# Mutating a minibinder against a Streptomyces YbjN domain-containing protein

The target was a YbjN domain-containing protein from Streptomyces.

Target sequence: MRRIMEKNATVPDVDAVKRLLDENGITYVVDEEGDLCAPWRHFRMYFVFSDVGGQQVFSVRAFYDRPHGVEDHAQLLRTVDEWNRDALWPKVFTYTKDDGSSQLVGEVHMLIGPGCDETQFAVSTGSWIGACIEFDEWLGGKLGLAQDEDPDENPDENPGEDLDEDLDEGDSPELGAAVR

Starting minibinder, 94 residues: MTEKPLQLGDDIEVYLSVLEVDPDRALIVIIIQNGDNPMTFLSWVYKDHLERLLSQIAEEAQANFGDVDVDEFLEEAVEALRELIEEQEEDEEQ

Structure prediction before any mutation:
Amino acid sequence: MRRIMEKNATVPDVDAVKRLLDENGITYVVDEEGDLCAPWRHFRMYFVFSDVGGQQVFSVRAFYDRPHGVEDHAQLLRTVDEWNRDALWPKVFTYTKDDGSSQLVGEVHMLIGPGCDETQFAVSTGSWIGACIEFDEWLGGKLGLAQDEDPDENPDENPGEDLDEDLDEGDSPELGAAVR
Amino acid sequence: MTEKPLQLGDDIEVYLSVLEVDPDRALIVIIIQNGDNPMTFLSWVYKDHLERLLSQIAEEAQANFGDVDVDEFLEEAVEALRELIEEQEEDEEQ
């Protein structure tokens, strides 16, 4: 049950999201279906208003555009499950596209029908945007960025010396592991 | 939404609902009420992961509201969610 606040309880709409994106300097477009989309380099984030089971629902859906072939599917499922076990938002799911490759979609939803405080809507949505960005960074570290990081990192003074030995499996959850 | 809330702590009530189901997943609503400041979770979740979802929710509630009674909550909440999912599946078959 939502507490009704005097003048701050309104039903959020696409303009509330546009104000949030504008305030944070995030570029967006309205697509052919009328949906609000903000692109990043490796994913696209949609802000969707819908009716589910008679409830007005707002959703943030991130479509991650990194390609994943059919041969990688089992590893991808285990990697996504690691994220979902440790993080409450977004929940990430895999889908198989028509060409056999895998599509990852991260989702977070909110009930908006009774209305909500506009500041709380903006803070929650902003936090969810950040979490969806974090998933892509985390995924790149798990699967892809390791190959690109050698040329892009600040060089260690002794590049071959210190790293092959990184011995123990140190405690990996705190060293750039998925965020909870 | 459950008509009676579940208890997670003395002043912490949890309301559960299922809005939609598909073969593997359910769209689950969890509202945690502690006074005037509710915490709401809504997402699709695999039907096989209800207990771990509810453990995550309890941990988040503990972080936001302090001491909670996780073990008793989990036993009741998992069973309640399974019943709600089953009811939603029957409704959608009609």
């Amino acid at each position: 049950m939502r507490r009704i606040m005097e003048k701050n309880a309104t039903v959020p709409d696409v303009d509330a999201v546009k104000r949030l994106l504008d305030e944070n300097g995030i570029t967006y477009v309205v697509d052919e279906e009328g949906d609000l989309c903000a692109p990043w380099r490796h994913f696209r984030m949609y802000f969707v208003f819908s009716d589910v089971g008679g409830q007005q629902v707002f959703s943030v859906r991130a479509f991650y555009d990194r390609p994943h072939g059919v041969e990688d599917h089992a590893q991808l499922l285990r990697t996504v499950d690691e994220w979902n076990r440790d993080a409450l938002w977004p929940k990430v799911f895999t889908y198989t596209k028509d060409d056999g490759s895998s599509q990852l979609v991260g989702e977070v939803h909110m009930l908006i029908g009774p209305g909500c405080d506009e500041t709380q809507f903006a803070v929650s949505t902003g936090s969810w945007i950040g979490a969806c960005i974090e998933f892509d960074e985390w995924l790149g570290g798990k699967l892809g960025l390791a190959q690109d990081e050698d040329p892009d990192e600040n060089p260690d003074e002794n590049p071959g010396e210190d790293l092959d030995e990184d011995l123990d499996e140190g405690d990996s959850p705190e060293l750039g592991a998925a965020v909870r | 939404m459950t008509e009676k809330p579940l208890q997670l702590g003395d002043d912490i009530e949890v309301y559960l609902s299922v809005l939609e189901v598909d073969p593997d997943r359910a769209l689950i609503v969890i509202i945690i009420q502690n006074g005037d400041n509710p915490m709401t979770f809504l997402s699709w979740v695999y039907k096989d992961h209800l207990e771990r979802l509810l453990s995550q929710i309890a941990e988040e509630a503990q972080a936001n509201f302090g001491d909670v009674d996780v073990d008793e909550f989990l036993e009741e909440a998992v069973e309640a969610l399974r019943e709600l999912i089953e009811e939603q599946e029957e409704d959608e078959e009609q």

All structures and outcomes here were computed rather than measured, with each effect judged by comparing predicted interfaces.

## Step 1: R25L

The R25L variant was expected to be a much weaker binder than the starting design, which remained the reference. On the binder's third strand, Arg25 had rested against target Phe93 and hydrogen bonded to target Tyr95. With leucine there, the binder could not be placed reliably. Leucine can offer an aromatic ring a nonpolar surface, but it lacks arginine's reach and polar tip, which probably mattered here.

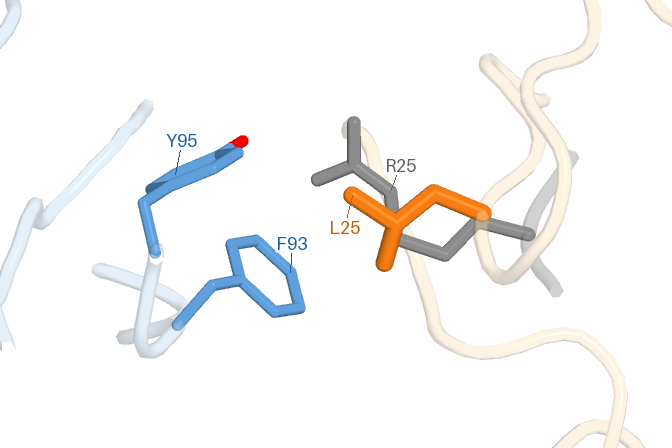
R25L beside target Phe93 and Tyr95, with the old side chain in gray, the new one in orange and target residues in blue. Each close-up shows one of several predicted models, with close polar atoms joined by dashes; the text counts only contacts that most of the models share.

## Step 2: S43M

The calculation favored S43M, and this variant became the reference. Ser43, on the binder's fourth strand, had only grazed target Lys91, Glu107 and His109. Methionine settled against target Leu88 and Lys91. Its long, flexible side chain probably covered nonpolar surface that serine could not reach, including the hydrocarbon stem of the lysine.

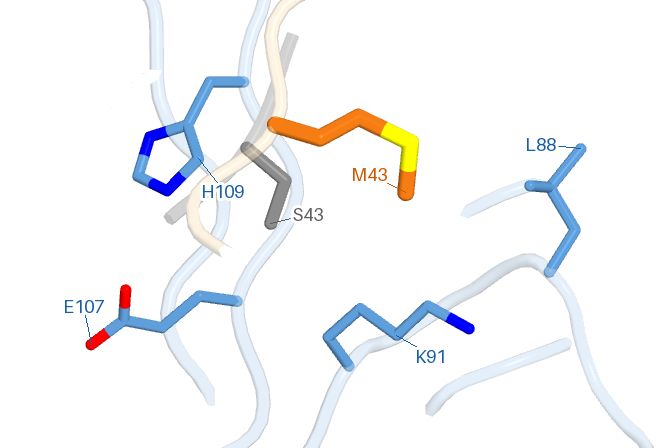
S43M with target Leu88, Lys91, Glu107 and His109.

## Step 3: N37E

With N37E, the design was expected to be a stronger binder, so the mutation was kept alongside S43M. Neither asparagine nor glutamate made lasting contact with the target from this binder loop. Elsewhere, binder Met43 gained a contact with target Trp89. The effect may have been indirect, since the contacts at position 37 did not explain it.

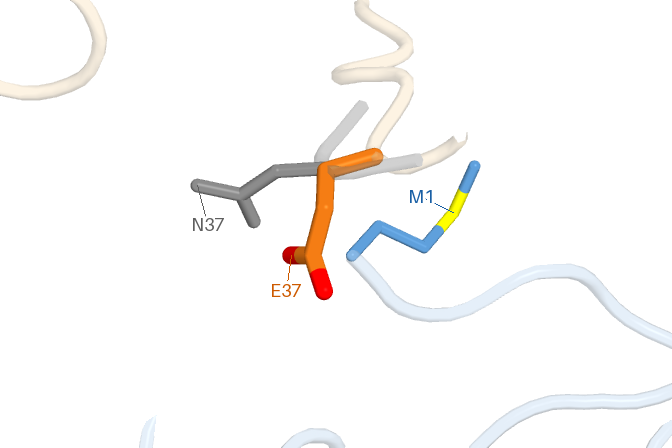
N37E with target Met1.

## Step 4: D36A, E37M, L42W and M43L

Made together, D36A, E37M, L42W and M43L were strongly disfavored by the calculation, and none was kept. Binder loop residues Asp36 and Glu37 had made no stable contact with the target. On the fourth strand, however, Leu42 had nestled against target Val57, His109, Met110 and Leu111, while Met43 had met target Trp89 and Lys91.

The variant gave no dependable model of the complex. Tryptophan may have been too bulky for position 42, or leucine too short for position 43, but no single mutation could be blamed.

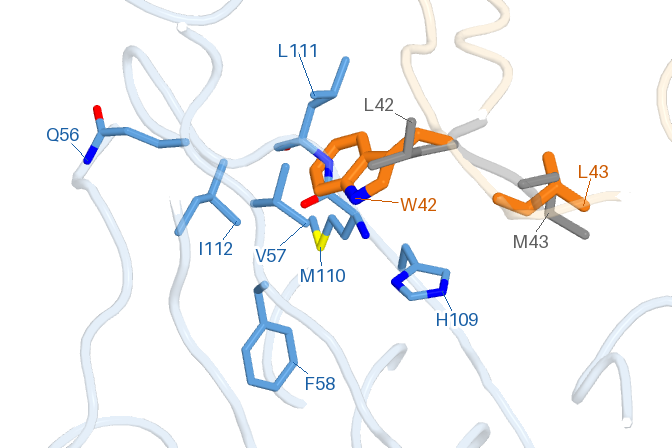
L42W and M43L, with the variant laid onto the earlier design's pose, near target Gln56, Val57, Phe58 and His109 through Ile112.

## Step 5: Q56N

Q56N was expected to give a weaker binder and was dropped. From the binder's first helix, Gln56 had hydrogen bonded to the backbone of target Asn84, Arg85 and Ala87. It had also hydrogen bonded to target Lys91 and leaned on Leu88.

Asparagine retained only the bond to the Arg85 backbone, and binder Met43 lost its contact with target Trp89. Asparagine carries the same amide as glutamine on a chain one carbon shorter, so the result suggested that reach mattered as well as chemistry.

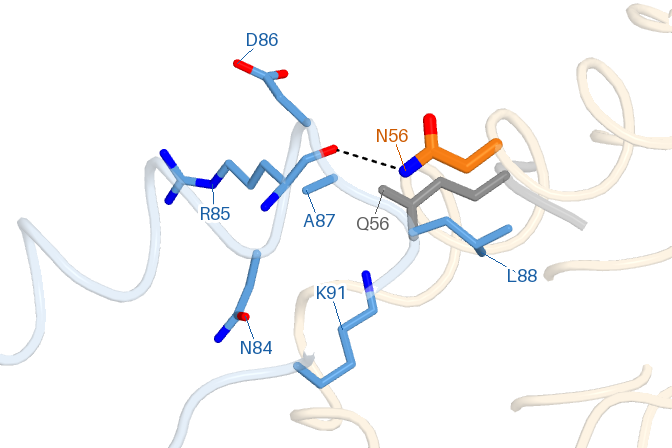
Q56N with target Asn84 through Leu88 and Lys91.

## Step 6: R25M

The calculation strongly disfavored R25M, leaving the reference unchanged. In that reference, binder Arg25 lay against target Phe93 and formed a salt bridge with target Glu107. With methionine, the binder's placement became uncertain. Methionine is long and flexible but uncharged, so this result and R25L both pointed to a need for arginine's charged, hydrogen-bonding end.

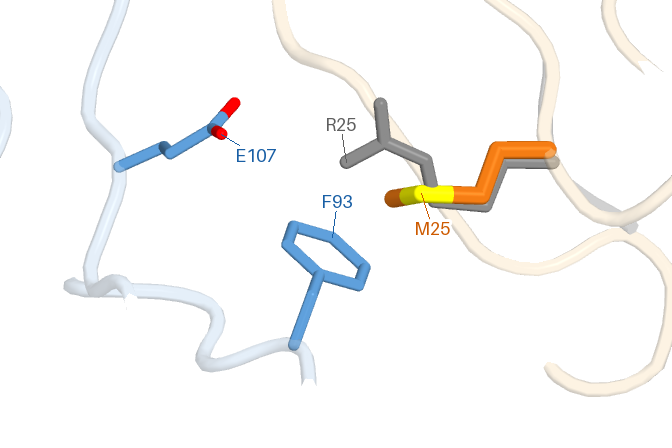
R25M, with the variant laid onto the earlier design's pose, near target Phe93 and Glu107.

## Step 7: Q56A

A much weaker binder was expected from Q56A, and it was set aside. Alanine removed the amide that had linked the binder's first helix to target Lys91 and the backbone of Asn84, Arg85 and Ala87. No reliable binding arrangement emerged. Asparagine had preserved part of that network, whereas a methyl group could preserve none, which plausibly explained the larger setback.

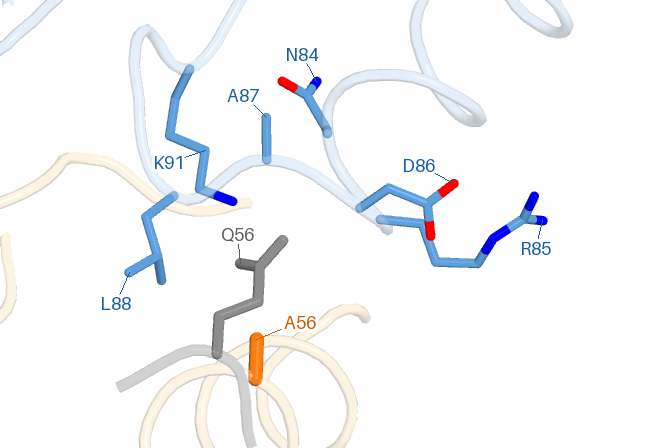
Q56A with target Asn84 through Leu88 and Lys91.

## Step 8: Q56W

Q56W was heavily disfavored by the calculation, so glutamine stayed. The prediction again failed to settle on a trustworthy complex. Tryptophan offered ample surface for target Leu88, but its rigid ring could hardly reproduce an amide that both donates and accepts hydrogen bonds. Taken together, the mutations at binder position 56 suggested a site matched to glutamine in both length and polarity.

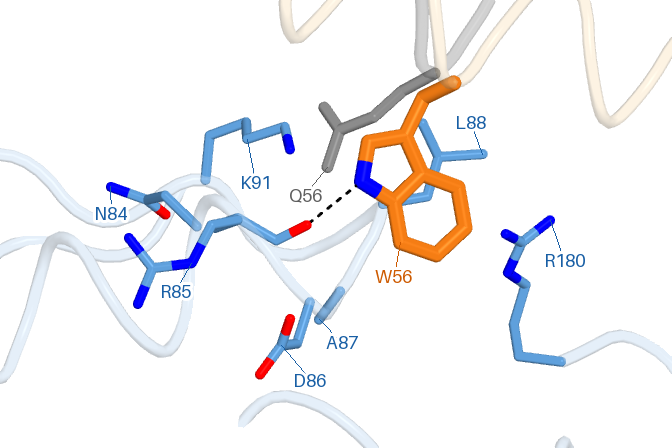
Q56W with target Asn84 through Leu88, Lys91 and Arg180.

## Step 9: L19M

The L19M variant was expected to be a far weaker binder and was not carried forward. Leu19, on the binder's second strand, had pressed against target Gln55. Methionine gave up that contact and merely brushed target Val52. Although the two residues are similar in size and both nonpolar, leucine's branched shape may have fitted this spot better.

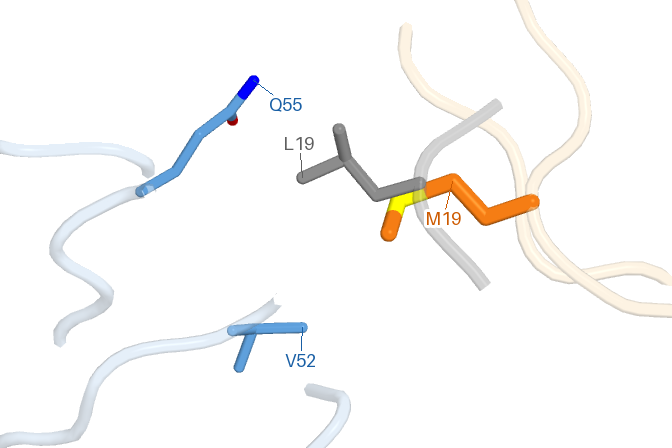
L19M with target Val52 and Gln55.

## Step 10: L27P

The calculation came out strongly against L27P, and the mutation was discarded. Binder Leu27 had been only in light contact with target Val52, yet the proline variant could not be positioned with confidence. The likely cause lay within the binder. Proline lacks a backbone amide hydrogen and restricts the backbone's shape, so it may have disrupted the third strand.

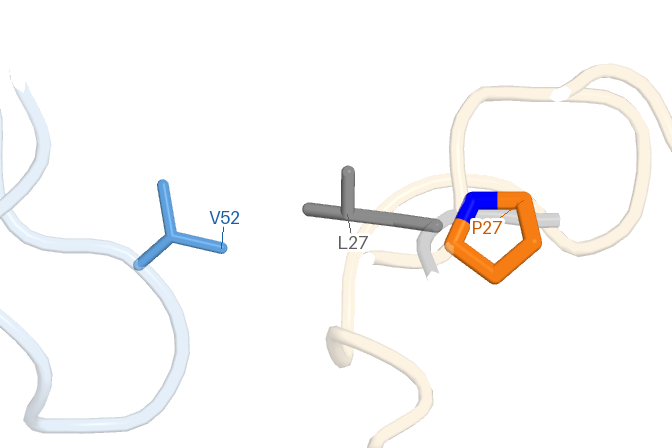
L27P, with the variant laid onto the earlier design's pose, near target Val52.

## Step 11: P38Y

P38Y was neither favored nor disfavored by the calculation, and the reference stood. Pro38, in a binder loop, had skimmed target Met1 and Arg3. Tyrosine lay against target Arg3 and Met5, and its backbone hydrogen bonded to that of Arg3. Binder Met39, Asn64 and Phe65 also gained contacts with target Arg2.

All these additions involved the start of the target chain. Chain ends are often mobile, which may explain why the new contacts brought no predicted benefit.

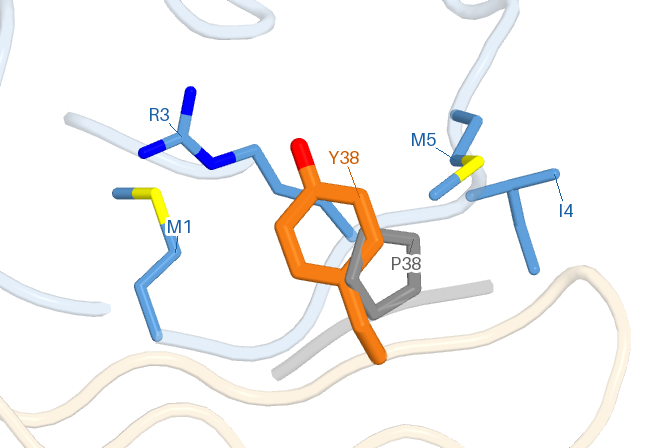
P38Y with target Met1, Arg3, Ile4 and Met5.

## Step 12: E20M

E20M was expected to make a much weaker binder and was rejected. On the binder's second strand, Glu20 had only just reached target Val52. Methionine made fuller contact with that valine, but the binder shifted on the target. The better local contact may have come at the expense of the overall fit, though the contacts alone did not explain the loss.

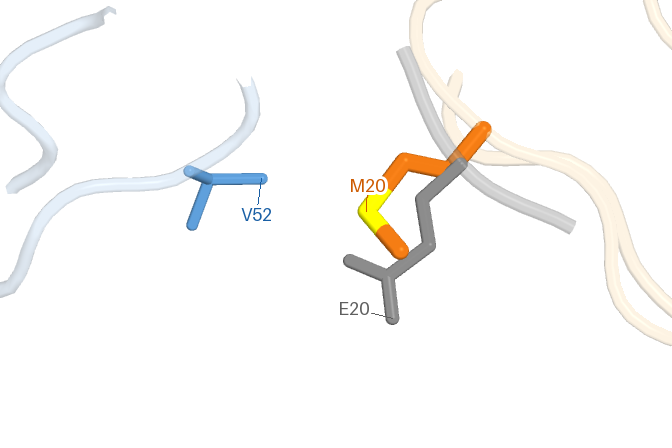
E20M with target Val52.

## Step 13: L27F, I28V, L42A and R52H

Made together, L27F, I28V, L42A and R52H were favored by the calculation, and all four entered the new reference. On the binder's third strand, Phe27 lay against target Val52, Val57 and His109, where leucine had only grazed Val52. Position 28 made no lasting target contact before or after. On the fourth strand, Ala42 kept target Leu111 but gave up Val57, His109 and Met110. The larger residue at 27 thus appeared to take over surface vacated by the smaller one at 42.

In the binder's first helix, Arg52 had formed a salt bridge with target Asp81 while sitting against the like charge of target Arg85. Histidine lost the bridge but stayed against Arg85 and hydrogen bonded to it, probably easing the repulsion. Binder Leu19 gained contact with target Val52, and binder His49 with target Asp81, while Met43 lost target Trp89. No mutation was tested alone, so the credit belonged to the group.

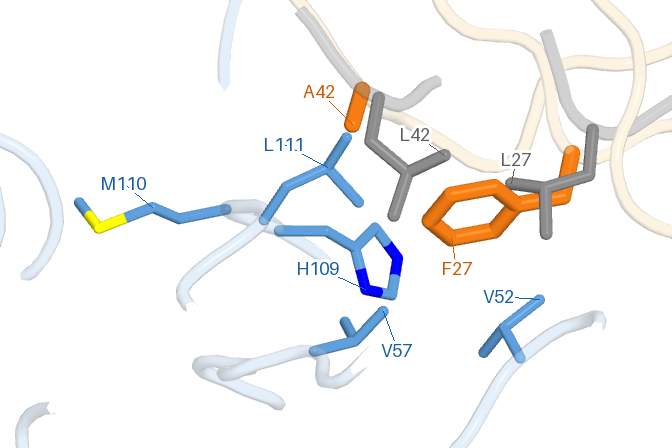
L42A and L27F with target Val52, Val57, His109, Met110 and Leu111.

## Step 14: F27D

With F27D, a far weaker binder was expected, so phenylalanine was retained. Aspartate held none of the ring's contacts with target Val52, Val57 and His109, and the binder adopted a different pose. A short, charged side chain was probably a poor match for this largely nonpolar patch. The result supported a hydrophobic residue at binder position 27, without showing how much L27F had contributed to the preceding gain.

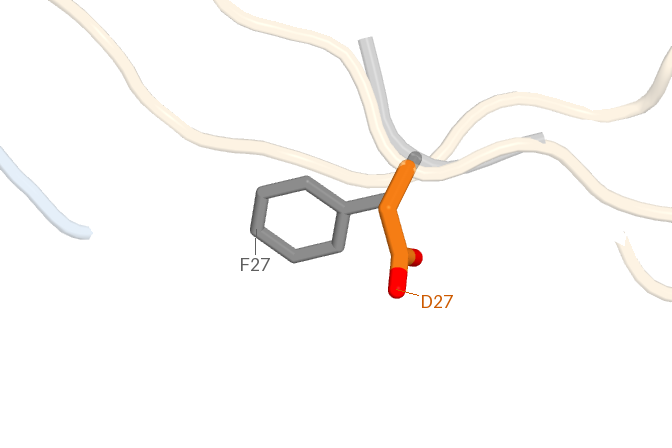
F27D, with the old binder laid onto the new pose and no target residue close enough to be drawn.

## Step 15: E79V

The calculation was essentially indifferent to E79V, and it was not adopted. Position 79, in the binder's second helix, made no lasting contact with the target as either glutamate or valine. Removing a charge away from the interface apparently mattered little.

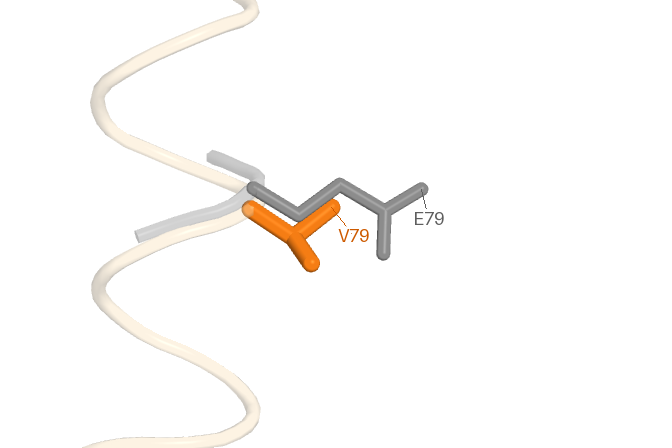
E79V, with no target residue close enough to be drawn.

## Step 16: W44H

The W44H variant was expected to bind about as well as the reference, which stayed in place. On the binder's fourth strand, Trp44 had rested on target Phe93 and His109. Histidine kept Phe93, lost His109 and hydrogen bonded to target Glu107.

Binder Arg25 meanwhile exchanged its salt bridge with Glu107 for a hydrogen bond to the backbone of target Thr94. Binder Phe27 lost target Val57, and Met43 lost target Leu88. The new polar contacts seemed roughly to balance these losses.

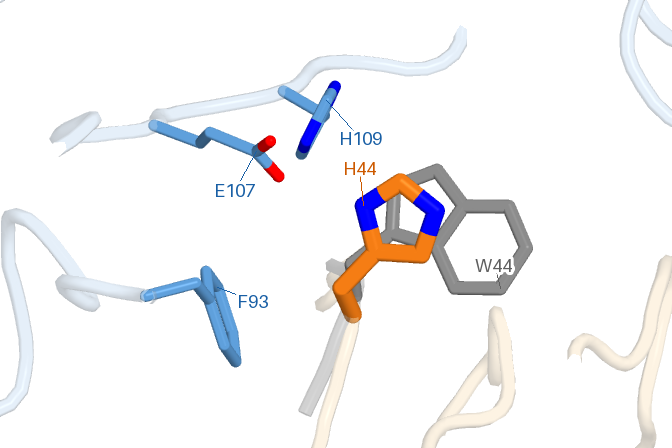
W44H with target Phe93, Glu107 and His109.

## Step 17: V45I

V45I made no appreciable difference to the calculation and was left out. Val45, on the binder's fourth strand, had lightly touched target Phe93. The slightly larger isoleucine reached target Lys91, but binder Met43 lost its contact with target Leu88. One nonpolar contact appeared simply to have replaced another.

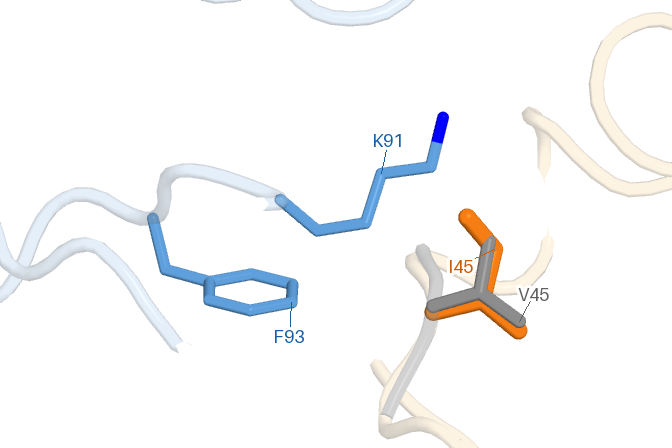
V45I with target Lys91 and Phe93.

## The final design

The best design was the reference established in step 13, carrying L27F, I28V, N37E, L42A, S43M and R52H. It was expected to be a much stronger binder than the starting design, and its interface was predicted with confidence.

Final sequence: MTEKPLQLGDDIEVYLSVLEVDPDRAFVVIIIQNGDEPMTFAMWVYKDHLEHLLSQIAEEAQANFGDVDVDEFLEEAVEALRELIEEQEEDEEQ

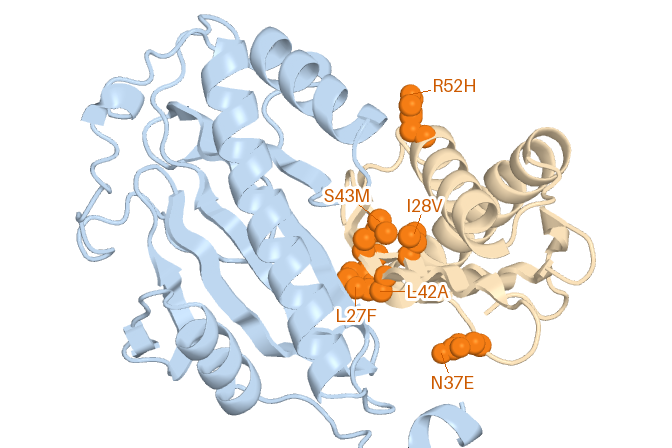
The whole final complex, with the target in pale blue, the binder in pale orange and the side chains that differ from the start as orange spheres.

## What this target wants from a binder

The predictions favored precisely placed polar groups at two binder positions. Gln56 supplied an amide long enough to reach target Lys91 and the backbone of Asn84, Arg85 and Ala87. Arg25 lay against target Phe93 while its charged tip engaged Tyr95 and Glu107. Binder His49 and His52 added polar contacts with target Asp81 and Arg85, although their separate value was untested.

Between these anchors, the calculation favored well-fitted nonpolar side chains from the binder's strands. Leu19 met target Val52 and Gln55, and Met43 reached target Leu88 and Lys91. A large ring at 27 with a small residue at 42, favored as part of a group, covered target Val52, Val57, His109 and Leu111. Binder Phe41 lay against target Leu88 and Trp89, and binder Trp44 and Tyr46 against target Phe93, with histidine tolerated at 44. Glutamate was favored at binder position 37 for reasons that remained unclear.

The predictions argued against nonpolar replacements for Arg25, shorter or bulkier residues at 56, proline or aspartate at 27, and methionine at 19 or 20. Extra contacts with the start of the target chain offered no predicted advantage.